# Reading the interface between a nanobody and IseA

The target is IseA, a DL-endopeptidase inhibitor from Bacillales: MNKKVLLSSLALSLGLVSAGSGAFAASPSFGIEGVKSVAVSAPGKEGPATINNLTVKSVIPLLVHAKKLYTYTSRGGVTYQPETFQYKGTEYRYLSSDIGSKQQLMSYVKRAYTHNAAAFYVQTQFLEQNGRMAQVNTDIGNSMQYDKATARMVSKTAATAVFELSVPDQGTNQSVVVKLKKVSGYWRIDMSPDTLF

The starting nanobody: DVQLVESGGGVVQPGGSLRLSCVASGYSIIYYVMGWYRQAPGKEREKVAHIKSEYNKRYADSAKGRFTISRDESKNTVYLQMNSLRPEDTAAYYCRARNRRTRKNYWGQGTLVTVSS

Co-folded model of the target and the binder:
């Protein structure tokens, strides 16, 4: 049985990974982003999770923040000796309880990523088993130094932006294109984290 | 897991072009980071390019400006368009699929590219 082909069909049912932004119009229910502190709308300094003035300077801390979220999820969250299981010949670990359900994991990732980006990430890198999220029990290194990156703006509208970054990685620079979308007043990365880092 | 079959290699004169194809079967390529590697006689296998998404492609310095990686999800196929070929591009070229979830690598059997007068 080709379950990965069925996941392509599930990608069609989730359609949202490669579907147009229109499917995300139902996302107005995610006004949860509005629970951020009032400092988000105030003049002055913005935190990485609450950037609404997107520039070549402010995109860098946004990406640093987004990488930290990716690192946290890709190591399984906060766990000491996580519970493991075998699935089709591969050892998996359950995620920590704070990101242990699909809904919790999605909500966590959406702090820096659009719904579609988060959905693709969760669909393609995690396994749901017995109502709990899990991942392969393997640590993954990432040496890209986004804190030392430089950016140029390729395009920007009121709702979308594209940047090209030069990111140091083990003695060379990597060219990375970052696509962003404004969601409920905050800029979010509109690409799955594993495609960036 | 996924099975990969490369094609499109051959003998070409310097300055010529070749298009390599890698057809994947068993699973959709959306679940993999697809790439091309090459190995010349007496040398280590080296990355030529990989594609994480249409927005994020990476090339070795030796390939930048001459080679283009692309994919077609409907045909479950990854391509390497090689232009302005040089004798130093002579190598066996391998398609690689890295499973996004398990991180396991799967390799094709390779296709030979020879660039000579």
């Amino acid at each position: 049985m080709n379950k990965k082909v069925l996941l392509s069909s599930l990608a069609l049912s989730l359609g949202l990974v490669s579907a147009g932004s229109g499917a995300f119009a139902a996302s107005p229910s995610f006004g949860i982003e509005g629970v951020k502190s009032v400092a988000v709308s105030a003049p002055g300094k913005e935190g990485p999770a609450t950037i609404n003035n997107l520039t070549v300077k402010s995109v860098i801390p946004l990406l640093v923040h987004a990488k930290k979220l990716y690192t946290y999820t890709s190591r399984g969250g906060v766990t000491y000796q996580p519970e493991t299981f075998q699935y089709k010949g591969t050892e998996y670990r359950y995620l920590s309880s704070d990101i242990g359900s699909k809904q919790q994991l999605m909500s966590y990732v959406k702090r820096a990523y659009t719904h579609n980006a988060a959905a693709f990430y969760v669909q393609t890198q995690f396994l749901e088993q017995n109502g709990r999220m899990a991942q392969v029990n393997t640590d993954i290194g990432n040496s890209m130094q986004y804190d030392k990156a430089t950016a140029r703006m390729v395009s920007k509208t009121a709702a979308t932006a594209v940047f090209e970054l030069s990111v140091p990685d083990q003695g060379t620079n990597q060219s990375v294109v970052v696509k962003l979308k404004k969601v409920s007043g905050y800029w979010r990365i509109d690409m799955s984290p594993d495609t960036l880092f | 897991d996924v099975q990969l079959v490369e094609s499109g290699g051959g003998v070409v004169q310097p300055g010529g072009s070749l298009r390599l194809s890698c057809v994947a079967s068993g699973y959709s390529i959306i679940y993999y980071v697809m790439g091309w590697y090459r190995q010349a006689p007496g040398k280590e296998r080296e990355k030529v390019a990989h594609i994480k998404s249409e927005y994020n492609k990476r090339y070795a310095d030796s390939a930048k400006g001459r080679f283009t990686i692309s994919r077609d999800e409907s045909k479950n196929t990854v391509y390497l368009q090689m232009n302005s070929l040089r004798p130093e591009d002579t190598a066996a070229y391998y398609c690689r699929a890295r499973n996004r979830r398990t991180r396991k690598n799967y390799w094709g059997q390779g296709t030979l590219v020879t660039v000579s007068s």

The site combines the target's helical residues around Thr124 and Thr195 with strand residues such as Tyr92, Val136 and Lys179 and nearby loops. The nanobody reaches it with its three binding loops, CDR1 to CDR3. Numbering is sequential along each chain, with no antibody scheme applied.

All structures and binding outcomes here are computed, and none has been checked by experiment. Each variant makes replacements in the working design, the best nanobody so far, and is compared with it.

## Facing the target's strands

What do S28D and R103Y do together? Binder Ser28 in CDR1 has no steady contact, while Arg103 in CDR3 rests on target Ile140.

Prediction: Binding is tighter, and both replacements enter the working design. Asp28 also lacks a steady contact, but Tyr103 covers target Val136, Thr138 and Ile140. A ring plausibly suits this largely nonpolar patch better than a charge, although the gain belongs to the pair.

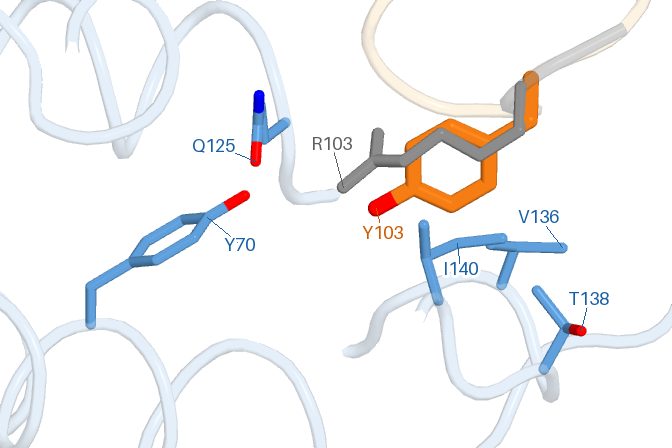
R103Y beside target Val136, Thr138 and Ile140, with the old side chain gray, the new one orange and the target's residues blue. These views use one predicted model apiece and draw its polar contacts as dashes; a bond that most other predictions lack is treated as absent in the text.

How does Y55E fare? Binder Tyr55 in CDR2 lies against target Val177, Lys179 and Met191.

Prediction: This variant binds more tightly and becomes the working design. Glu55 keeps those neighbors and adds a salt bridge to Lys179. The charge pairing probably outweighs the packing lost elsewhere, between binder Asn56 and target Thr195 and between binder Tyr103 and target Thr138.

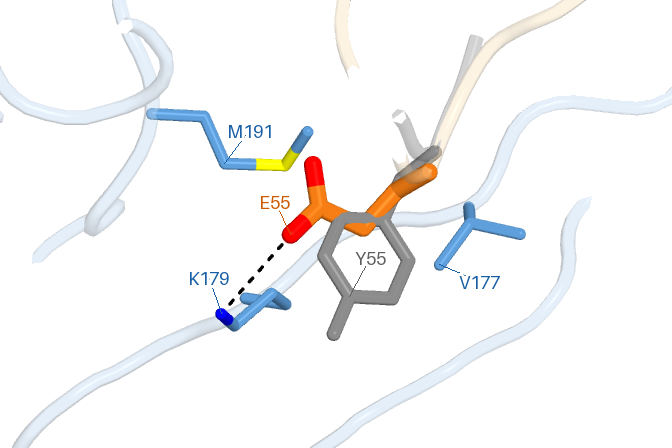
Y55E with target Val177, Lys179 and Met191.

## The charged side chains of CDR2 and CDR3

What follows from R58N with R100Y? Binder Arg58 in CDR2 hydrogen-bonds to the backbone of target Ser175. Arg100 in CDR3 lies on target Phe120 and Thr124 and forms a salt bridge with Asp194.

Prediction: The variant binds far more weakly, so the working design stays. No reliable binding arrangement emerges. Losing either arginine's contacts could be responsible.

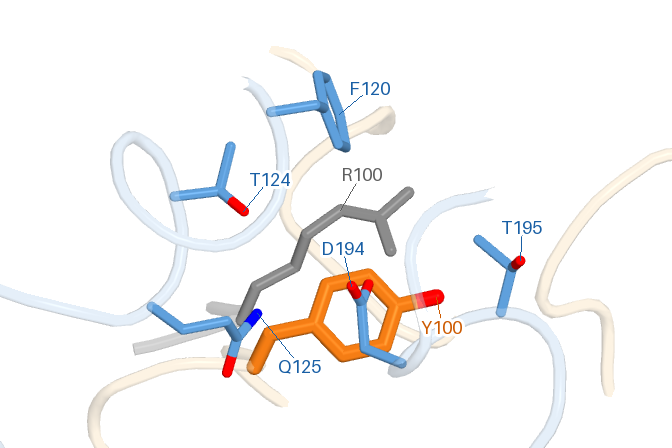
R100Y near target Phe120, Thr124 and Asp194.

What about I30P with R101D? Binder Ile30 in CDR1 only grazes target Phe120, Gln123 and Thr124. Arg101 in CDR3 packs against target Tyr92, Gln125 and Phe126 and hydrogen-bonds to the backbone of Gln123 and Phe126.

Prediction: Binding is much weaker, and neither replacement is kept. The nanobody's placement becomes uncertain. Aspartate lacks arginine's reach and hydrogen-bond donors, while proline may distort CDR1, so either could contribute.

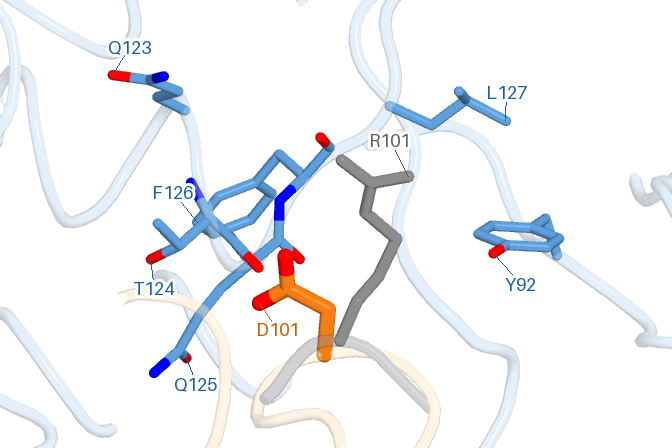
R101D, overlaid on the earlier design's pose, near target Tyr92, Gln123, Gln125 and Phe126.

What is the effect of E55D with Y103V? Binder Glu55 pairs with target Lys179 beside Val177 and Met191, and Tyr103 covers target Val136 and Ile140.

Prediction: The pair binds far more weakly and is set aside. No dependable complex is modelled. Both side chains are shorter and may fall short of their partners, but their effects cannot be separated.

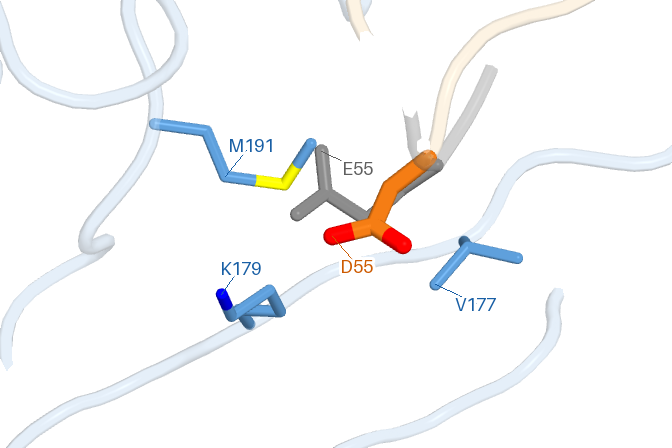
E55D, overlaid on the earlier design's pose, with target Val177, Lys179 and Met191.

How does R100N behave alone? It replaces the binder arginine that touches target Phe120 and Thr124 and pairs with Asp194.

Prediction: Much weaker binding leaves Arg100 in the working design. The variant finds no convincing fit. Asparagine is polar but short and neutral, so it cannot reproduce the salt bridge and probably offers less packing.

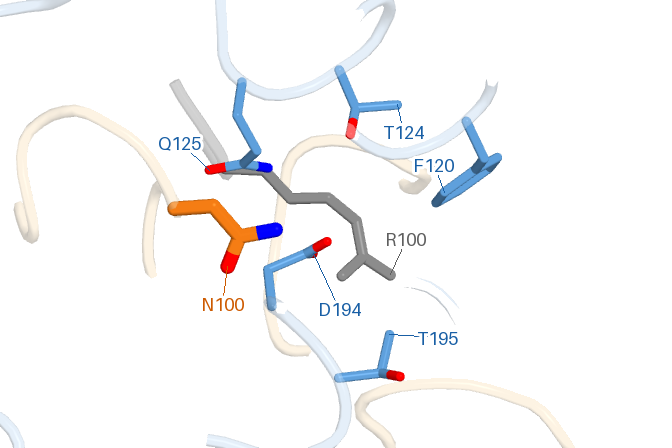
R100N near target Phe120, Thr124 and Asp194.

And R100Y alone? The same arginine contacts with target Phe120, Thr124 and Asp194 are in question, this time with binder Arg58 retained.

Prediction: This variant also binds far more weakly and is dropped. Its position on the target is unresolved, suggesting that bulk cannot stand in for a flexible, positive side chain. R100Y suffices to explain the earlier result with R58N, whose own effect remains unknown.

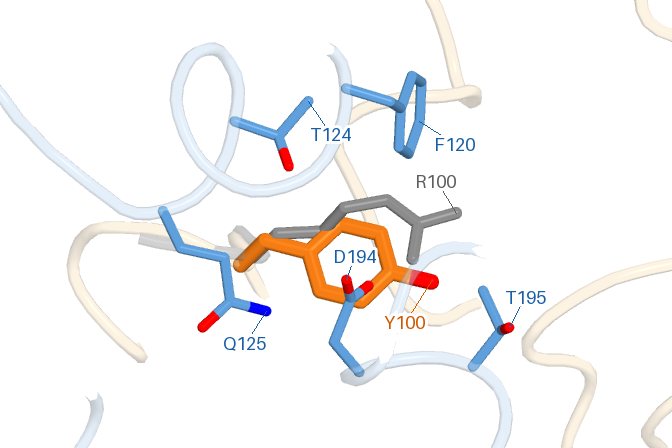
R100Y on its own, near target Phe120, Thr124 and Asp194.

What does R100S do? A small hydroxyl side chain replaces the binder arginine spanning target Phe120, Thr124 and Asp194.

Prediction: Binding is again far weaker, and Arg100 stays. No trustworthy pose appears. Asparagine, tyrosine and serine differ in size but all lack positive charge, which points to the Asp194 salt bridge as an anchor.

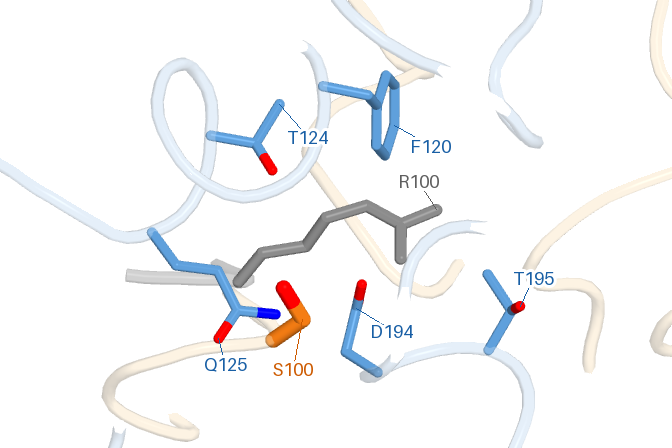
R100S, overlaid on the earlier design's pose, near target Phe120, Thr124 and Asp194.

## Around target Thr195

How do N56D and Y103F fare together? Binder Asn56 in CDR2 hydrogen-bonds to the backbone of target Val177 and Thr195, while Tyr103 rests on target Val136 and Ile140.

Prediction: They bind much more weakly and are not carried forward. Phe103 keeps the packing and adds target Thr138, but Asp56 merely brushes Thr195. Binder Ser53 also leaves Thr195, and Glu55 leaves Val177. The likelier cause is Asp56, whose side chain cannot donate a hydrogen bond, though this variant does not isolate it.

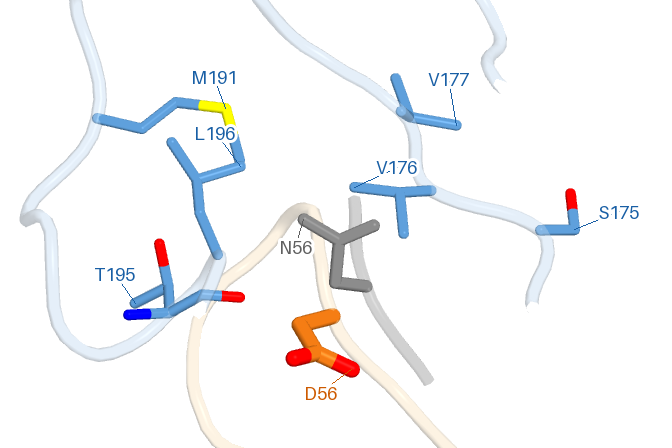
N56D near target Val177 and Thr195.

What happens with Y31H and K52V? Binder Tyr31 in CDR1 packs against target Gln123 and Thr124 and hydrogen-bonds to Gln123. Lys52 in CDR2 touches target Thr195.

Prediction: Far weaker binding leaves the working design unchanged. Val52 still touches Thr195, but His31 has no steady partner. Binder Arg101 loses target Tyr92 and its backbone bond to Phe126, and Glu55 loses target Met191. New contacts, from binder Arg58 to the target Leu196 backbone and binder Tyr103 to target Thr138, apparently do not compensate. Either replacement could drive this shift.

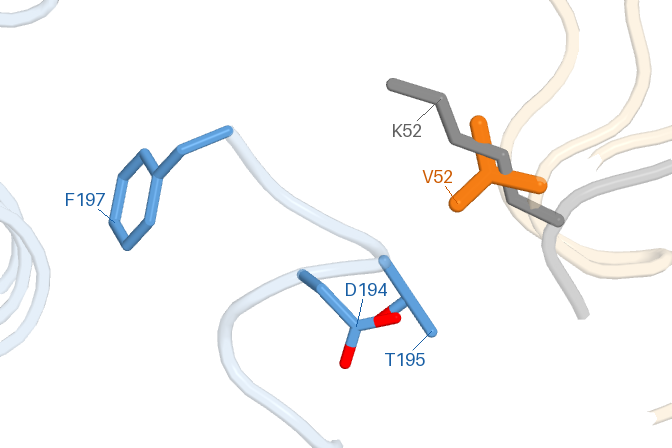
K52V beside target Asp194, Thr195 and Phe197.

## The Gln123 region and the CDR2 contacts

What does I30F bring? Binder Ile30 only skims target Phe120, Gln123 and Thr124.

Prediction: The variant binds more weakly, so Ile30 remains. Phe30 actually packs against all three residues, and the contacts therefore do not explain the loss. More contact need not mean a better interface.

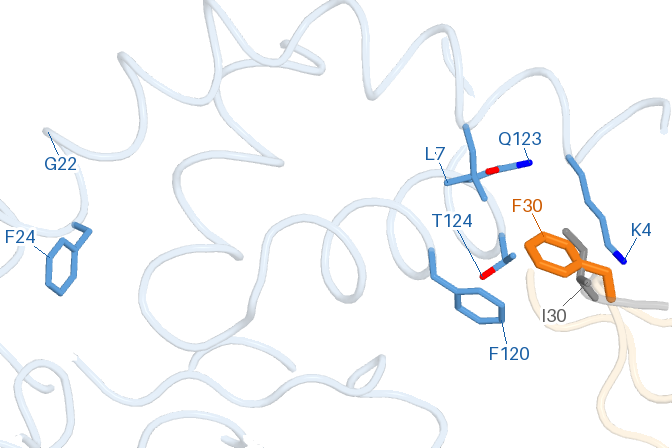
I30F with target Phe120, Gln123 and Thr124.

How does R101P fare? Binder Arg101 lies on target Tyr92, Gln125 and Phe126 and bonds to the backbone of Gln123 and Phe126.

Prediction: Binding is far weaker, and Arg101 is retained. Pro101 touches only Gln125, and binder Tyr103 loses target Val136. Like aspartate, proline lacks arginine's length and donors, and it may also reshape CDR3.

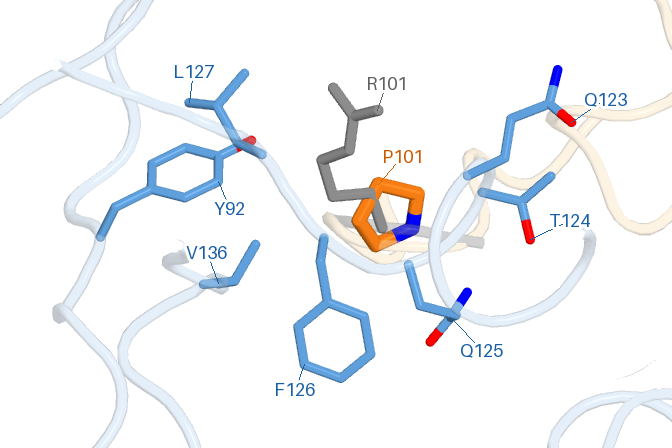
R101P near target Tyr92, Gln123, Gln125 and Phe126.

What does Y31F change? It removes the hydroxyl from binder Tyr31, which hydrogen-bonds to target Gln123 and packs against Gln123 and Thr124.

Prediction: Binding is about the same, and the working design keeps Tyr31. Phe31 preserves the packing without the hydrogen bond, suggesting that the bond adds little. The six-membered ring may be what counts, since His31 lost these contacts, albeit alongside K52V.

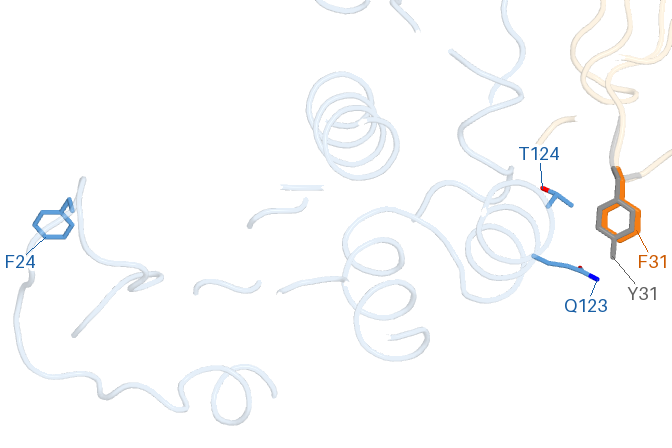
Y31F with target Phe24, Gln123 and Thr124.

What comes of I30E with E55Y? Binder Ile30 sits lightly against target Phe120, Gln123 and Thr124, while Glu55 packs on target Val177, Lys179 and Met191 and forms the Lys179 salt bridge.

Prediction: This pair binds more weakly and is not adopted. Glu30 grazes target Asn2 and Phe120. Tyr55 still touches Val177 and Lys179, but loses Met191 and offers a hydrogen bond in place of the salt bridge. Binder Arg100 loses target Phe120, while Arg58 gains target Gln174. The result fits the earlier preference for Glu55, though Glu30 may contribute.

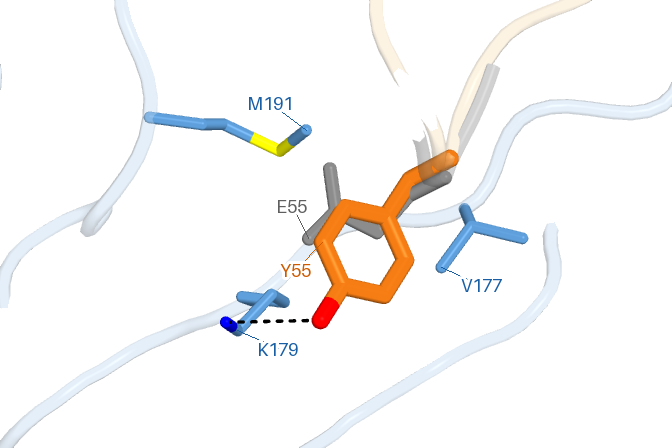
E55Y with target Val177, Lys179 and Met191.

What about N56L? Leucine replaces the binder asparagine that bonds to the backbone of target Val177 and Thr195.

Prediction: Much weaker binding keeps Asn56 in place. Leu56 packs against Thr195, and binder Tyr103 gains target Thr138, but both backbone bonds disappear. Their loss with both leucine and aspartate suggests that this spot needs an amide able to donate and accept hydrogen bonds.

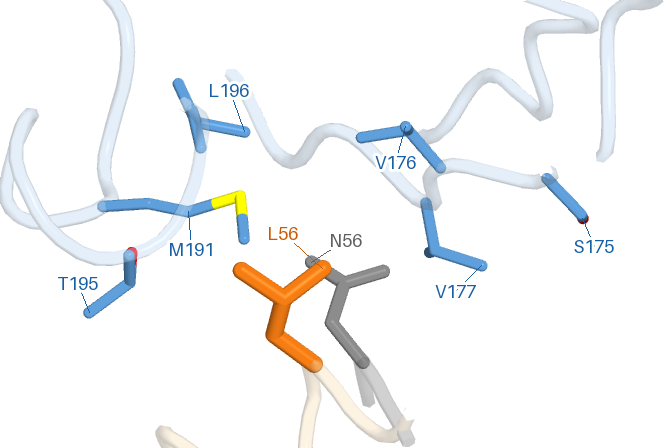
N56L near target Val177 and Thr195.

How does I30A behave? It trims binder Ile30, which makes only glancing contact with target Phe120, Gln123 and Thr124.

Prediction: Binding is essentially unchanged, and Ile30 stays. Ala30 still brushes Phe120 and Thr124, so isoleucine's extra carbons seem to contribute little.

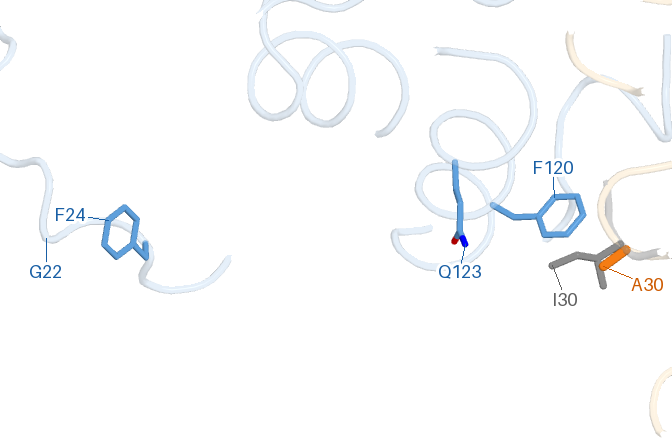
I30A near target Phe120 and Gln123.

## What this target wants

The best design overall carries S28D, Y55E and R103Y: DVQLVESGGGVVQPGGSLRLSCVASGYDIIYYVMGWYRQAPGKEREKVAHIKSEENKRYADSAKGRFTISRDESKNTVYLQMNSLRPEDTAAYYCRARNRRTYKNYWGQGTLVTVSS

It is predicted to bind far more tightly than the starting nanobody, with a confidently modelled interface.

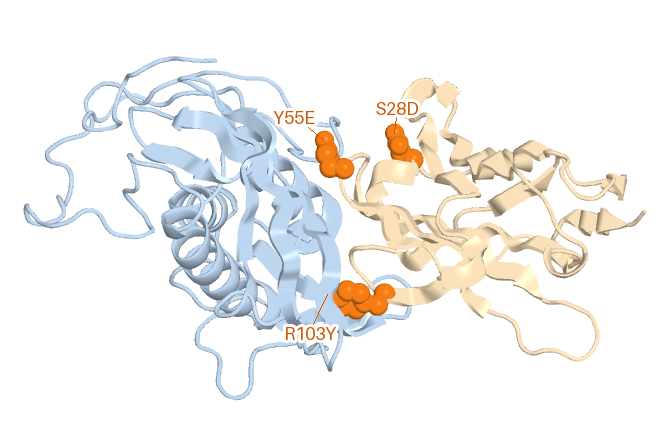
The whole final complex, with the target pale blue, the binder pale orange and side chains that differ from the start as orange spheres.

In CDR3, the predictions favor long, positive side chains: binder Arg100 to pair with target Asp194, and Arg101 to lie along target Tyr92, Gln125 and Phe126 while bonding to the backbone. Binder Tyr103 appears to suit target Val136 and Ile140, although it was never introduced alone.

In CDR2, they favor binder Glu55 opposite target Lys179, and the amide of Asn56 against the backbone of target Val177 and Thr195. In CDR1, either tyrosine or phenylalanine serves at position 31, beside target Gln123 and Thr124, and position 30 accepts isoleucine or alanine. Binder Lys52, Ser53, Arg58 and Lys104 also touch the target, but their individual value is unestablished.

The predictions argue against neutral replacements for binder Arg100, proline at 101, a nonpolar side chain at 56 and a bulky ring at 30. Across this site, they favor preserving salt bridges and backbone hydrogen bonds over simply adding contact.